# Side Chain by Side Chain: A Minibinder Against a DUF4280 Protein

Let's begin with the surface our binder covers. It belongs to a DUF4280 domain-containing protein from Flavobacteriales, and it consists of a short strand and the loops around it, where greasy side chains sit beside charged ones. The binder, 83 residues long, meets it with its third helix, a short strand and the adjoining loops.

Here is the target: MSQHITDTTQLKCDKGTSPTPLTVTSQSFMSIDGKLQATEEDKQLNTNIKPFGMCSVLRSSCTPAPIKWDNTSDFKIEDKKELLDSSTCQCSVGGQISVVKSAQNFVEE

And here is the starting binder: SSPVLQRAHQHKARIDEIQKKAPNVSAGDIRILENILADLQEMEKKHPKYARLARDMINALKLILRQLKTGRPLEITMNEPHD

Here is the predicted structure of the unmutated complex.
Amino acid sequence: MSQHITDTTQLKCDKGTSPTPLTVTSQSFMSIDGKLQATEEDKQLNTNIKPFGMCSVLRSSCTPAPIKWDNTSDFKIEDKKELLDSSTCQCSVGGQISVVKSAQNFVEE
Amino acid sequence: SSPVLQRAHQHKARIDEIQKKAPNVSAGDIRILENILADLQEMEKKHPKYARLARDMINALKLILRQLKTGRPLEITMNEPHD
């Protein structure tokens, strides 16, 4: 079962060396255990998605180039689809950004 | 502020009260939440100024209902309604 994700959720890139936390800025209405619910609009370089260390495609520091979040929820907040722990975001450099699963509390879908 | 906005505040307060009962939420409490959902759906249709607020509350309440039905729910909170 896929779970909704929030601010501070760890992200990884399959071409990167280090996970980094998601920062949510797309909405401020709904929180889960005090952390803002993430949406498909949380895809801006350095604002929402931060470098994943070194990039094996660039062979240098990661410069994330997020295209869009895929496999999103049908639930929306402020007309934006919510993200799930199964959601992915393609990087135009060539990597796939995904969620590092947590045993911590998320809203299930 | 408007009576529609005050009704949204009352709904938020009632939803918060029921969530605090988890995991001991009764069937009667669930029916109250379903009635609130229906009222918010009516608000979305009849009050364009508050339609976005109502829609956001509807989506949050649907998730709350799902979590209450599937076990000990996480606390889903909404900011105070405002226009």

Every structure and outcome here is computed, with nothing measured at the bench. Each mutant is made from the best design so far and compared with it, and changes carry forward only when I say so.

## M57->V

We start in the third helix with M57->V, which is predicted to bind more weakly. Methionine rests against the target's F29, and with valine the binder cannot be placed reliably. Presumably the short, branched side chain fails to reach the ring, and it also suits a helix less well.

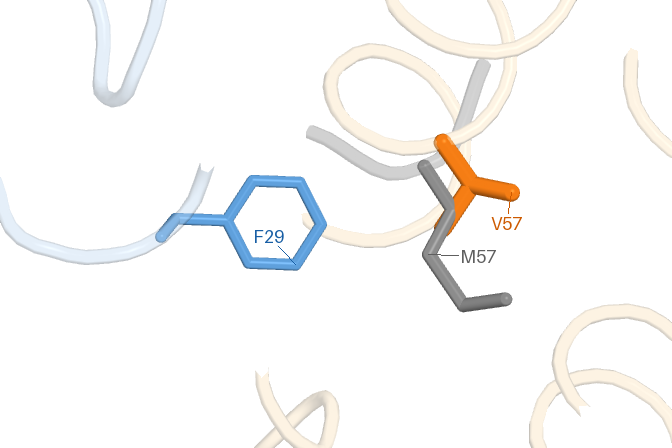
M57->V beside the target's F29, with the old side chain in gray, the new one in orange and target residues in blue. The close-ups each come from a single predicted structure, whose polar contacts are dashed; the text follows the consensus of the predictions, so the two can differ.

## L74->M

L74->M, in the loop after that helix, is predicted to be tolerated, with no real gain. Leucine touches the target's I32 and V107. Methionine keeps only I32, while the binder's R66 gains a hydrogen bond to the target's H4.

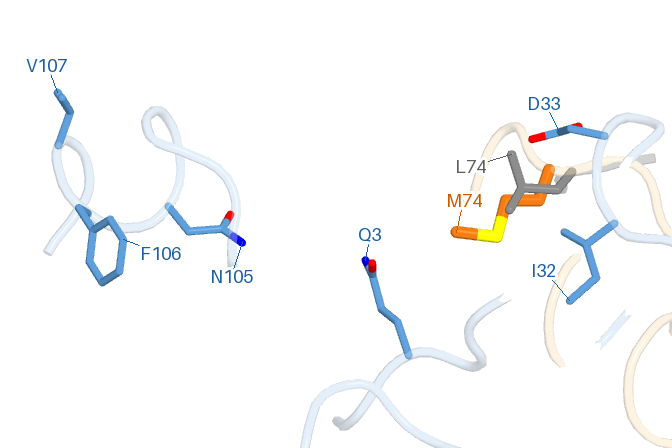
L74->M among the target's I32, D33, F106 and V107.

## I76->M

With I76->M, predicted affinity is far lower. Isoleucine sits in the binder's strand against the target's M30, and the mutant has no dependable bound arrangement. Side chains that branch near the backbone favor strands, so flexible methionine may give up both shape and support.

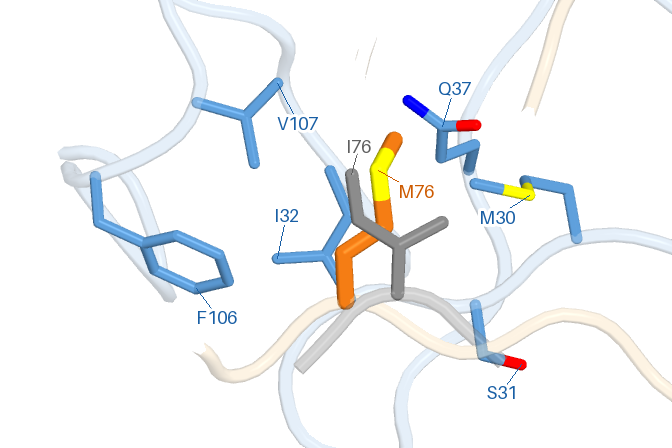
I76->M near the target's M30, S31, I32 and V107.

## D39->E + L74->A

The pair D39->E + L74->A comes out level in the prediction. Position 39, in the second helix, makes no lasting target contact with either residue. Alanine at 74 only grazes the target around I32 and V107, where leucine nestles, and the binder's N59 stops leaning on the target's K76. Leucine's bulk looks dispensable, though the two changes could mask each other.

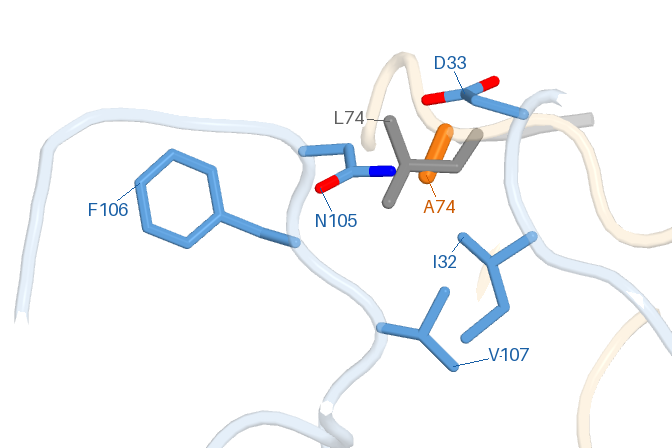
L74->A with the target's I32, D33, N105, F106 and V107.

## R66->Y + Q67->I

Late in the third helix, R66->Y + Q67->I is expected to hurt. Arginine lies against the target's F75, whereas tyrosine merely brushes its E108. Isoleucine reaches the target's V107 from a position that had no steady partner. The lost contact may outweigh the new one, but we cannot blame either change alone.

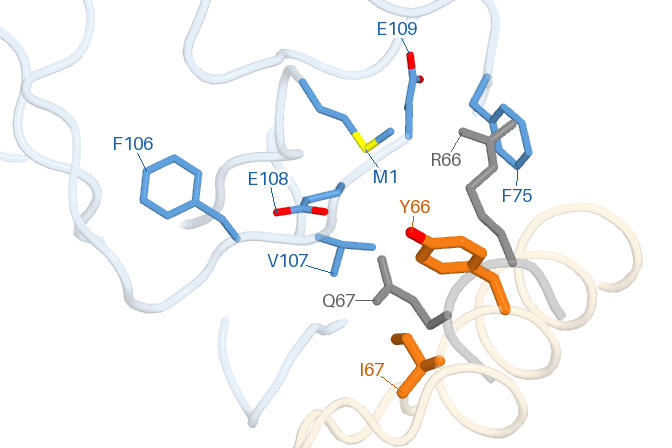
R66->Y + Q67->I with the target's F75, V107, E108 and E109.

## L53->R + I76->L

L53->R + I76->L comes out far behind in the prediction. Beforehand, L53 in the third helix touches the target's F29, and I76 touches its M30. Afterward, the complex is too uncertain to read. A charge beside an aromatic ring could be costly, and so could a differently branched residue in the strand, but this mutant cannot separate them.

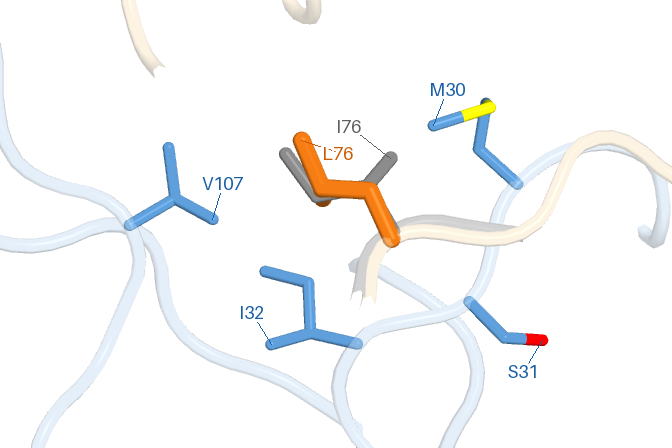
I76->L near the target's M30, S31, I32 and V107.

## E75->R

E75->R is predicted to bind more tightly, and we carry it forward. This loop residue hydrogen-bonds to the target's D33 through its backbone both before and after, so the contacts don't explain the gain. My inference is electrostatic: a positive side chain replaces a negative one beside an aspartate.

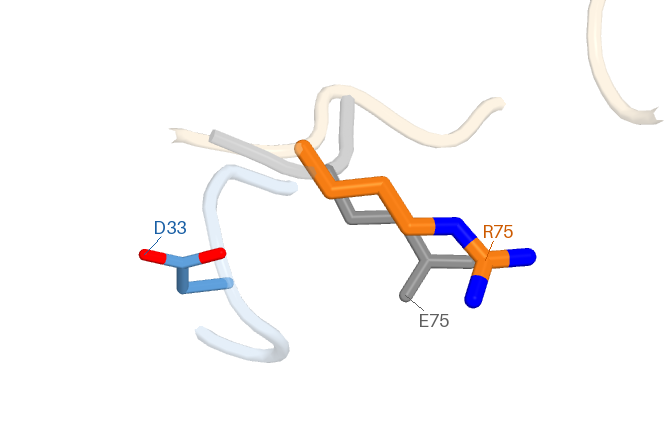
E75->R beside the target's D33.

## A60->T

Back in the third helix, A60->T is predicted to be advantageous, and it stays. Both residues lie against the target's M30, and the somewhat larger threonine may fill that space better. The binder's D56 also no longer sits close to the like charge of the target's E78, which could ease a repulsion.

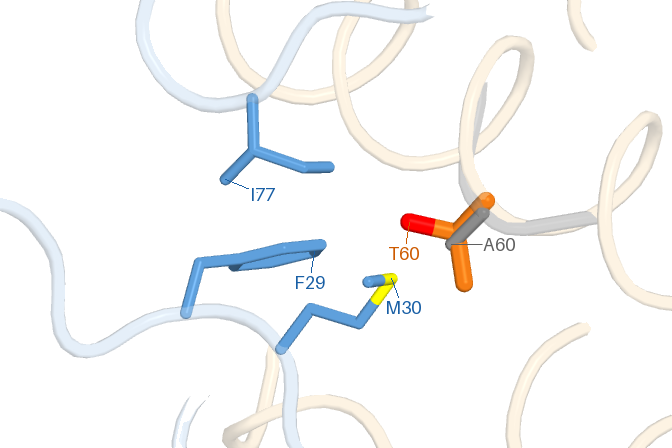
A60->T with the target's F29, M30 and I77.

## L63->K

One helical turn along, L63->K lowers predicted affinity. Leucine touches the target's H4, M30 and F75. Lysine keeps the last two and forms a salt bridge with the target's E82, but it loses H4, and the binder's K62 comes away from F75. In this setting, the new ion pair apparently doesn't repay the lost packing.

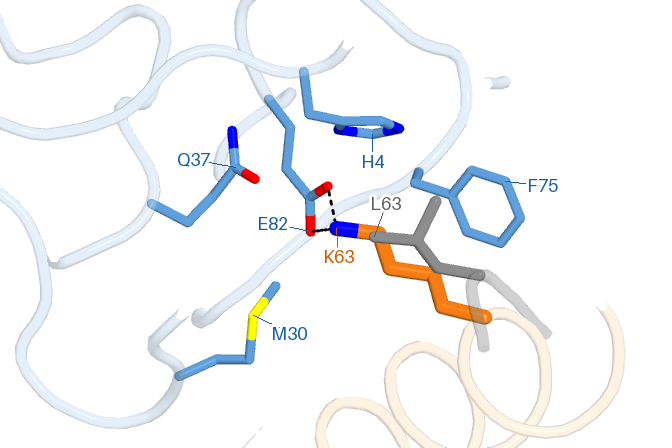
L63->K among the target's H4, M30, F75 and E82.

## L74->A

L74->A, now on its own, is predicted to bind far more tightly and becomes the best design so far. Leucine at this stage presses on the target's D33, while alanine only skims its I32, F106 and V107. Elsewhere, the binder's D56 gains contact with the target's I77, L63 reaches V107, and Q67 hydrogen-bonds to the backbone of E108. In exchange, the binder's K62 leaves F75, and R75 loses a backbone hydrogen bond to D33.

Perhaps the smaller residue lets the helix settle against the target. Remember that this change was neutral alongside D39->E, before R75 and T60 arrived, so its benefit seems to depend on the surrounding sequence.

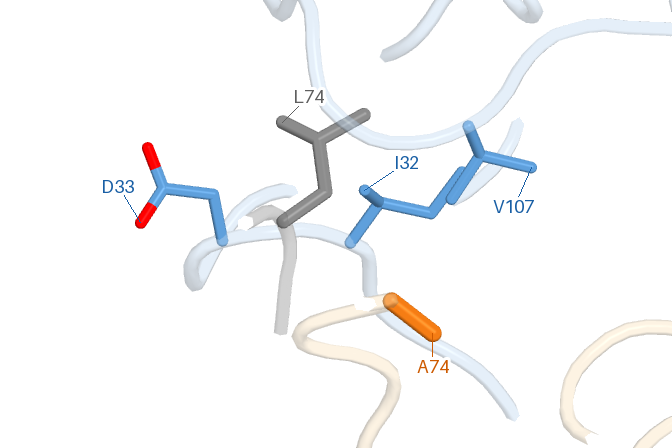
L74->A with the target's I32, D33 and V107.

## M78->I

In the binder's strand, M78->I is predicted to be damaging. Either residue touches the target's F29, but the helix loses contacts: L53 with the target's F29, T60 with its M30, and R66 with its F75. Isoleucine generally suits strands, yet its stiffer shape may nudge the helix out of place here.

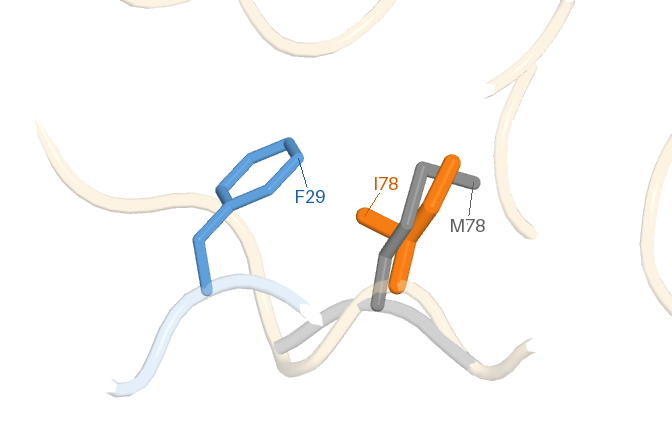
M78->I against the target's F29.

## R52->S

R52->S leaves predicted affinity about where it was. Arginine, early in the third helix, now sits near the target's K80, another positive charge, and serine has no lasting partner. Removing that possible repulsion seems insufficient by itself.

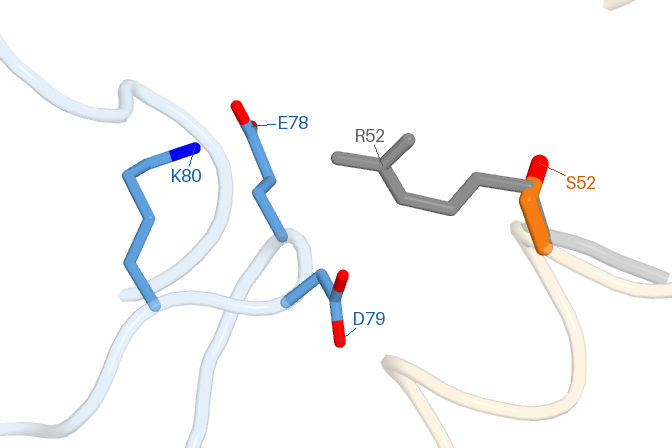
R52->S near the target's E78, D79 and K80.

## Q67->Y

The mutant Q67->Y is predicted to bind more weakly. Glutamine lies against the target's V107 and hydrogen-bonds to the backbone of its E108, while tyrosine just grazes its H4. The binder also loses the salt bridge from R72 to E108, along with the contacts of L63 with V107 and R66 with E109. The ring is probably a poor fit where a slim, polar side chain ties down this target loop.

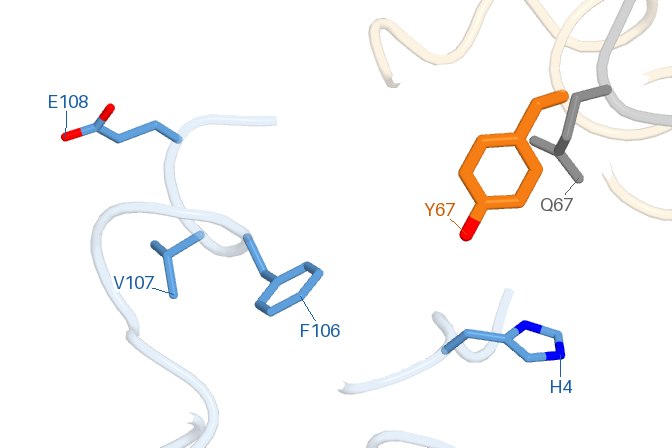
Q67->Y with the target's H4, F106, V107 and E108.

## R52->Q + E80->L

R52->Q + E80->L comes out ahead in the prediction, and we keep both. Glutamine removes the positive charge near the target's K80 and lightly brushes its E78 and D79. In the loop after the binder's strand, leucine settles against the target's F29, where glutamate had no steady contact. The binder's R72 gains a hydrogen bond to the backbone of the target's F106, although L53, T60 and R66 lose touch with the target's F29, M30 and F75, respectively. Extra greasy cover on F29 is a plausible reason, but neither change is tested alone.

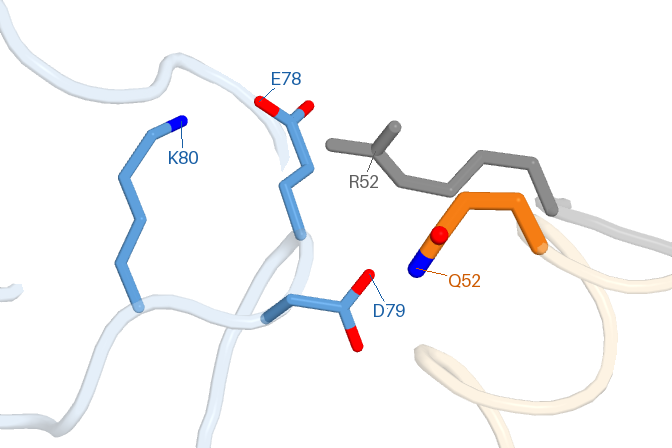
R52->Q near the target's E78, D79 and K80.

## L80->W

L80->W is expected to make little difference. Tryptophan meets the target's F29 just as leucine does, while the binder's N79 loses its packing on F29 and its hydrogen bond to the backbone of the target's S28. Whatever the larger ring adds may be spent in disturbing its neighbor.

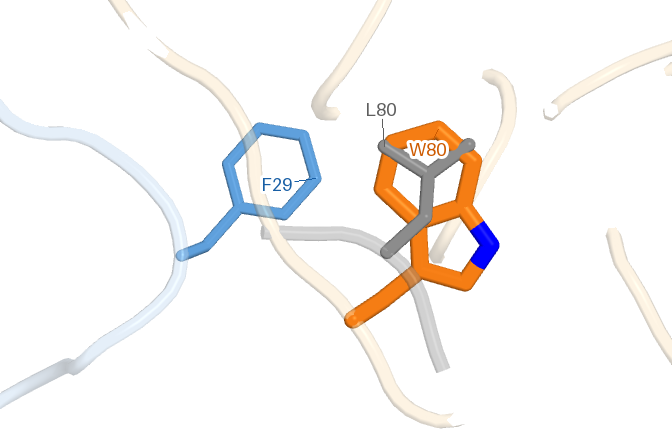
L80->W against the target's F29.

## L63->K

We return to L63->K, which this time is predicted to be tolerated, without a gain. Leucine now touches the target's H4, F75 and V107, and lysine keeps only F75 while again pairing with E82. The binder's Q67 shifts its hydrogen bond from the target's E108 backbone to that of F106, and R72 loses its own bond there. Trading packing for a salt bridge seems to break even in this setting, and leucine stays.

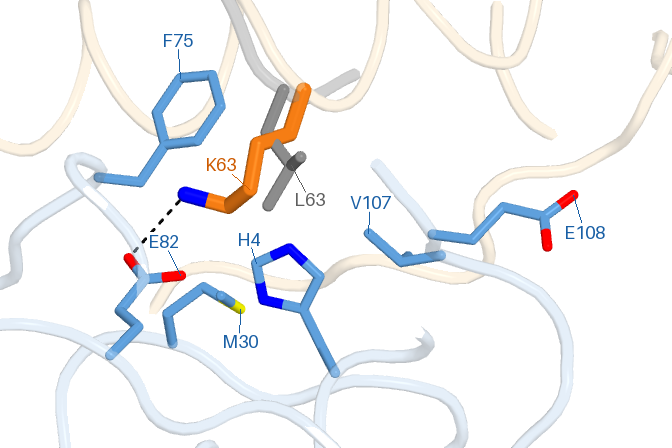
L63->K among the target's H4, F75, E82 and V107.

## N79->L

With N79->L, predicted affinity is essentially unchanged. Asparagine hydrogen-bonds to the backbone of the target's S28 and leans on its F29. Leucine does neither, but it keeps the backbone-to-backbone hydrogen bond with F29, suggesting that the main chain matters most here.

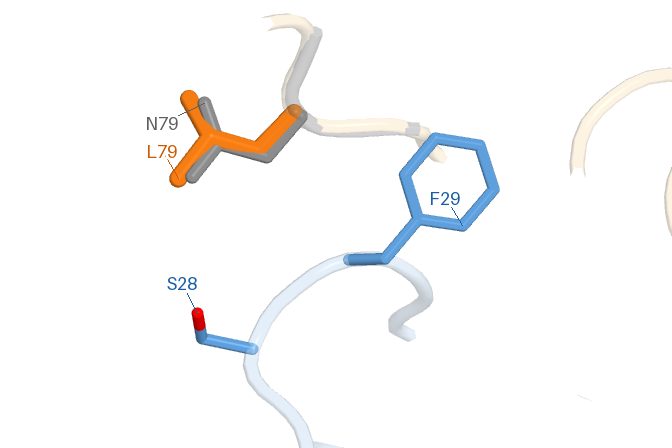
N79->L beside the target's S28 and F29.

## R52->Q + A60->T + L74->A + E75->R + E80->L

The best design overall carries these five changes. It is predicted to bind far more tightly than the start, and its interface is modelled with confidence.

Here is its sequence: SSPVLQRAHQHKARIDEIQKKAPNVSAGDIRILENILADLQEMEKKHPKYAQLARDMINTLKLILRQLKTGRPARITMNLPHD

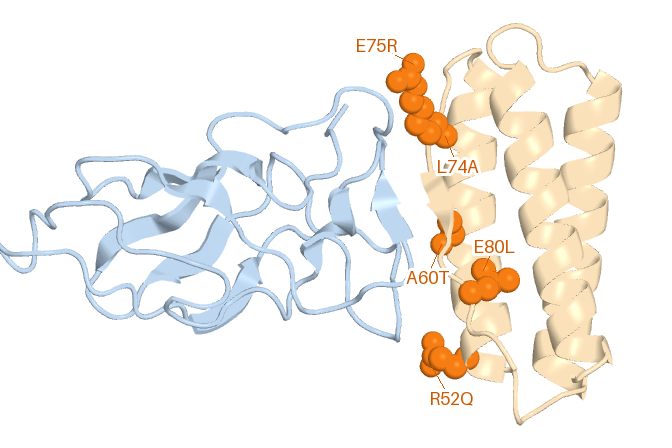
The whole final complex, with the target in pale blue, the binder in pale orange and the side chains that differ from the start as orange spheres.

So what does this target want from a binder? The predictions favor greasy cover for its F29 and M30: the binder's M57, M78 and L80 around the ring, and I76 against M30 and V107. They favor backbone hydrogen bonds from binder positions 75, 77 and 79 to the target's D33, S31 and F29, with arginine at 75 also forming a salt bridge to D33. In this setting, they prefer a small residue at 74 and threonine over alanine at 60.

Along the helix, the binder's R55 pairs with the target's D79, D56 hydrogen-bonds to the backbone of E78, and leucine at 63 covers H4, F75 and V107. The binder's polar R66, Q67 and R72 hold the target's last loop.

The predictions argue against branched replacements for the methionines at 57 and 78, against swapping out isoleucine at 76, and against tyrosine at 67. Nor do they reward lysine at 63 for its salt bridge, or tryptophan over leucine at 80 for its size.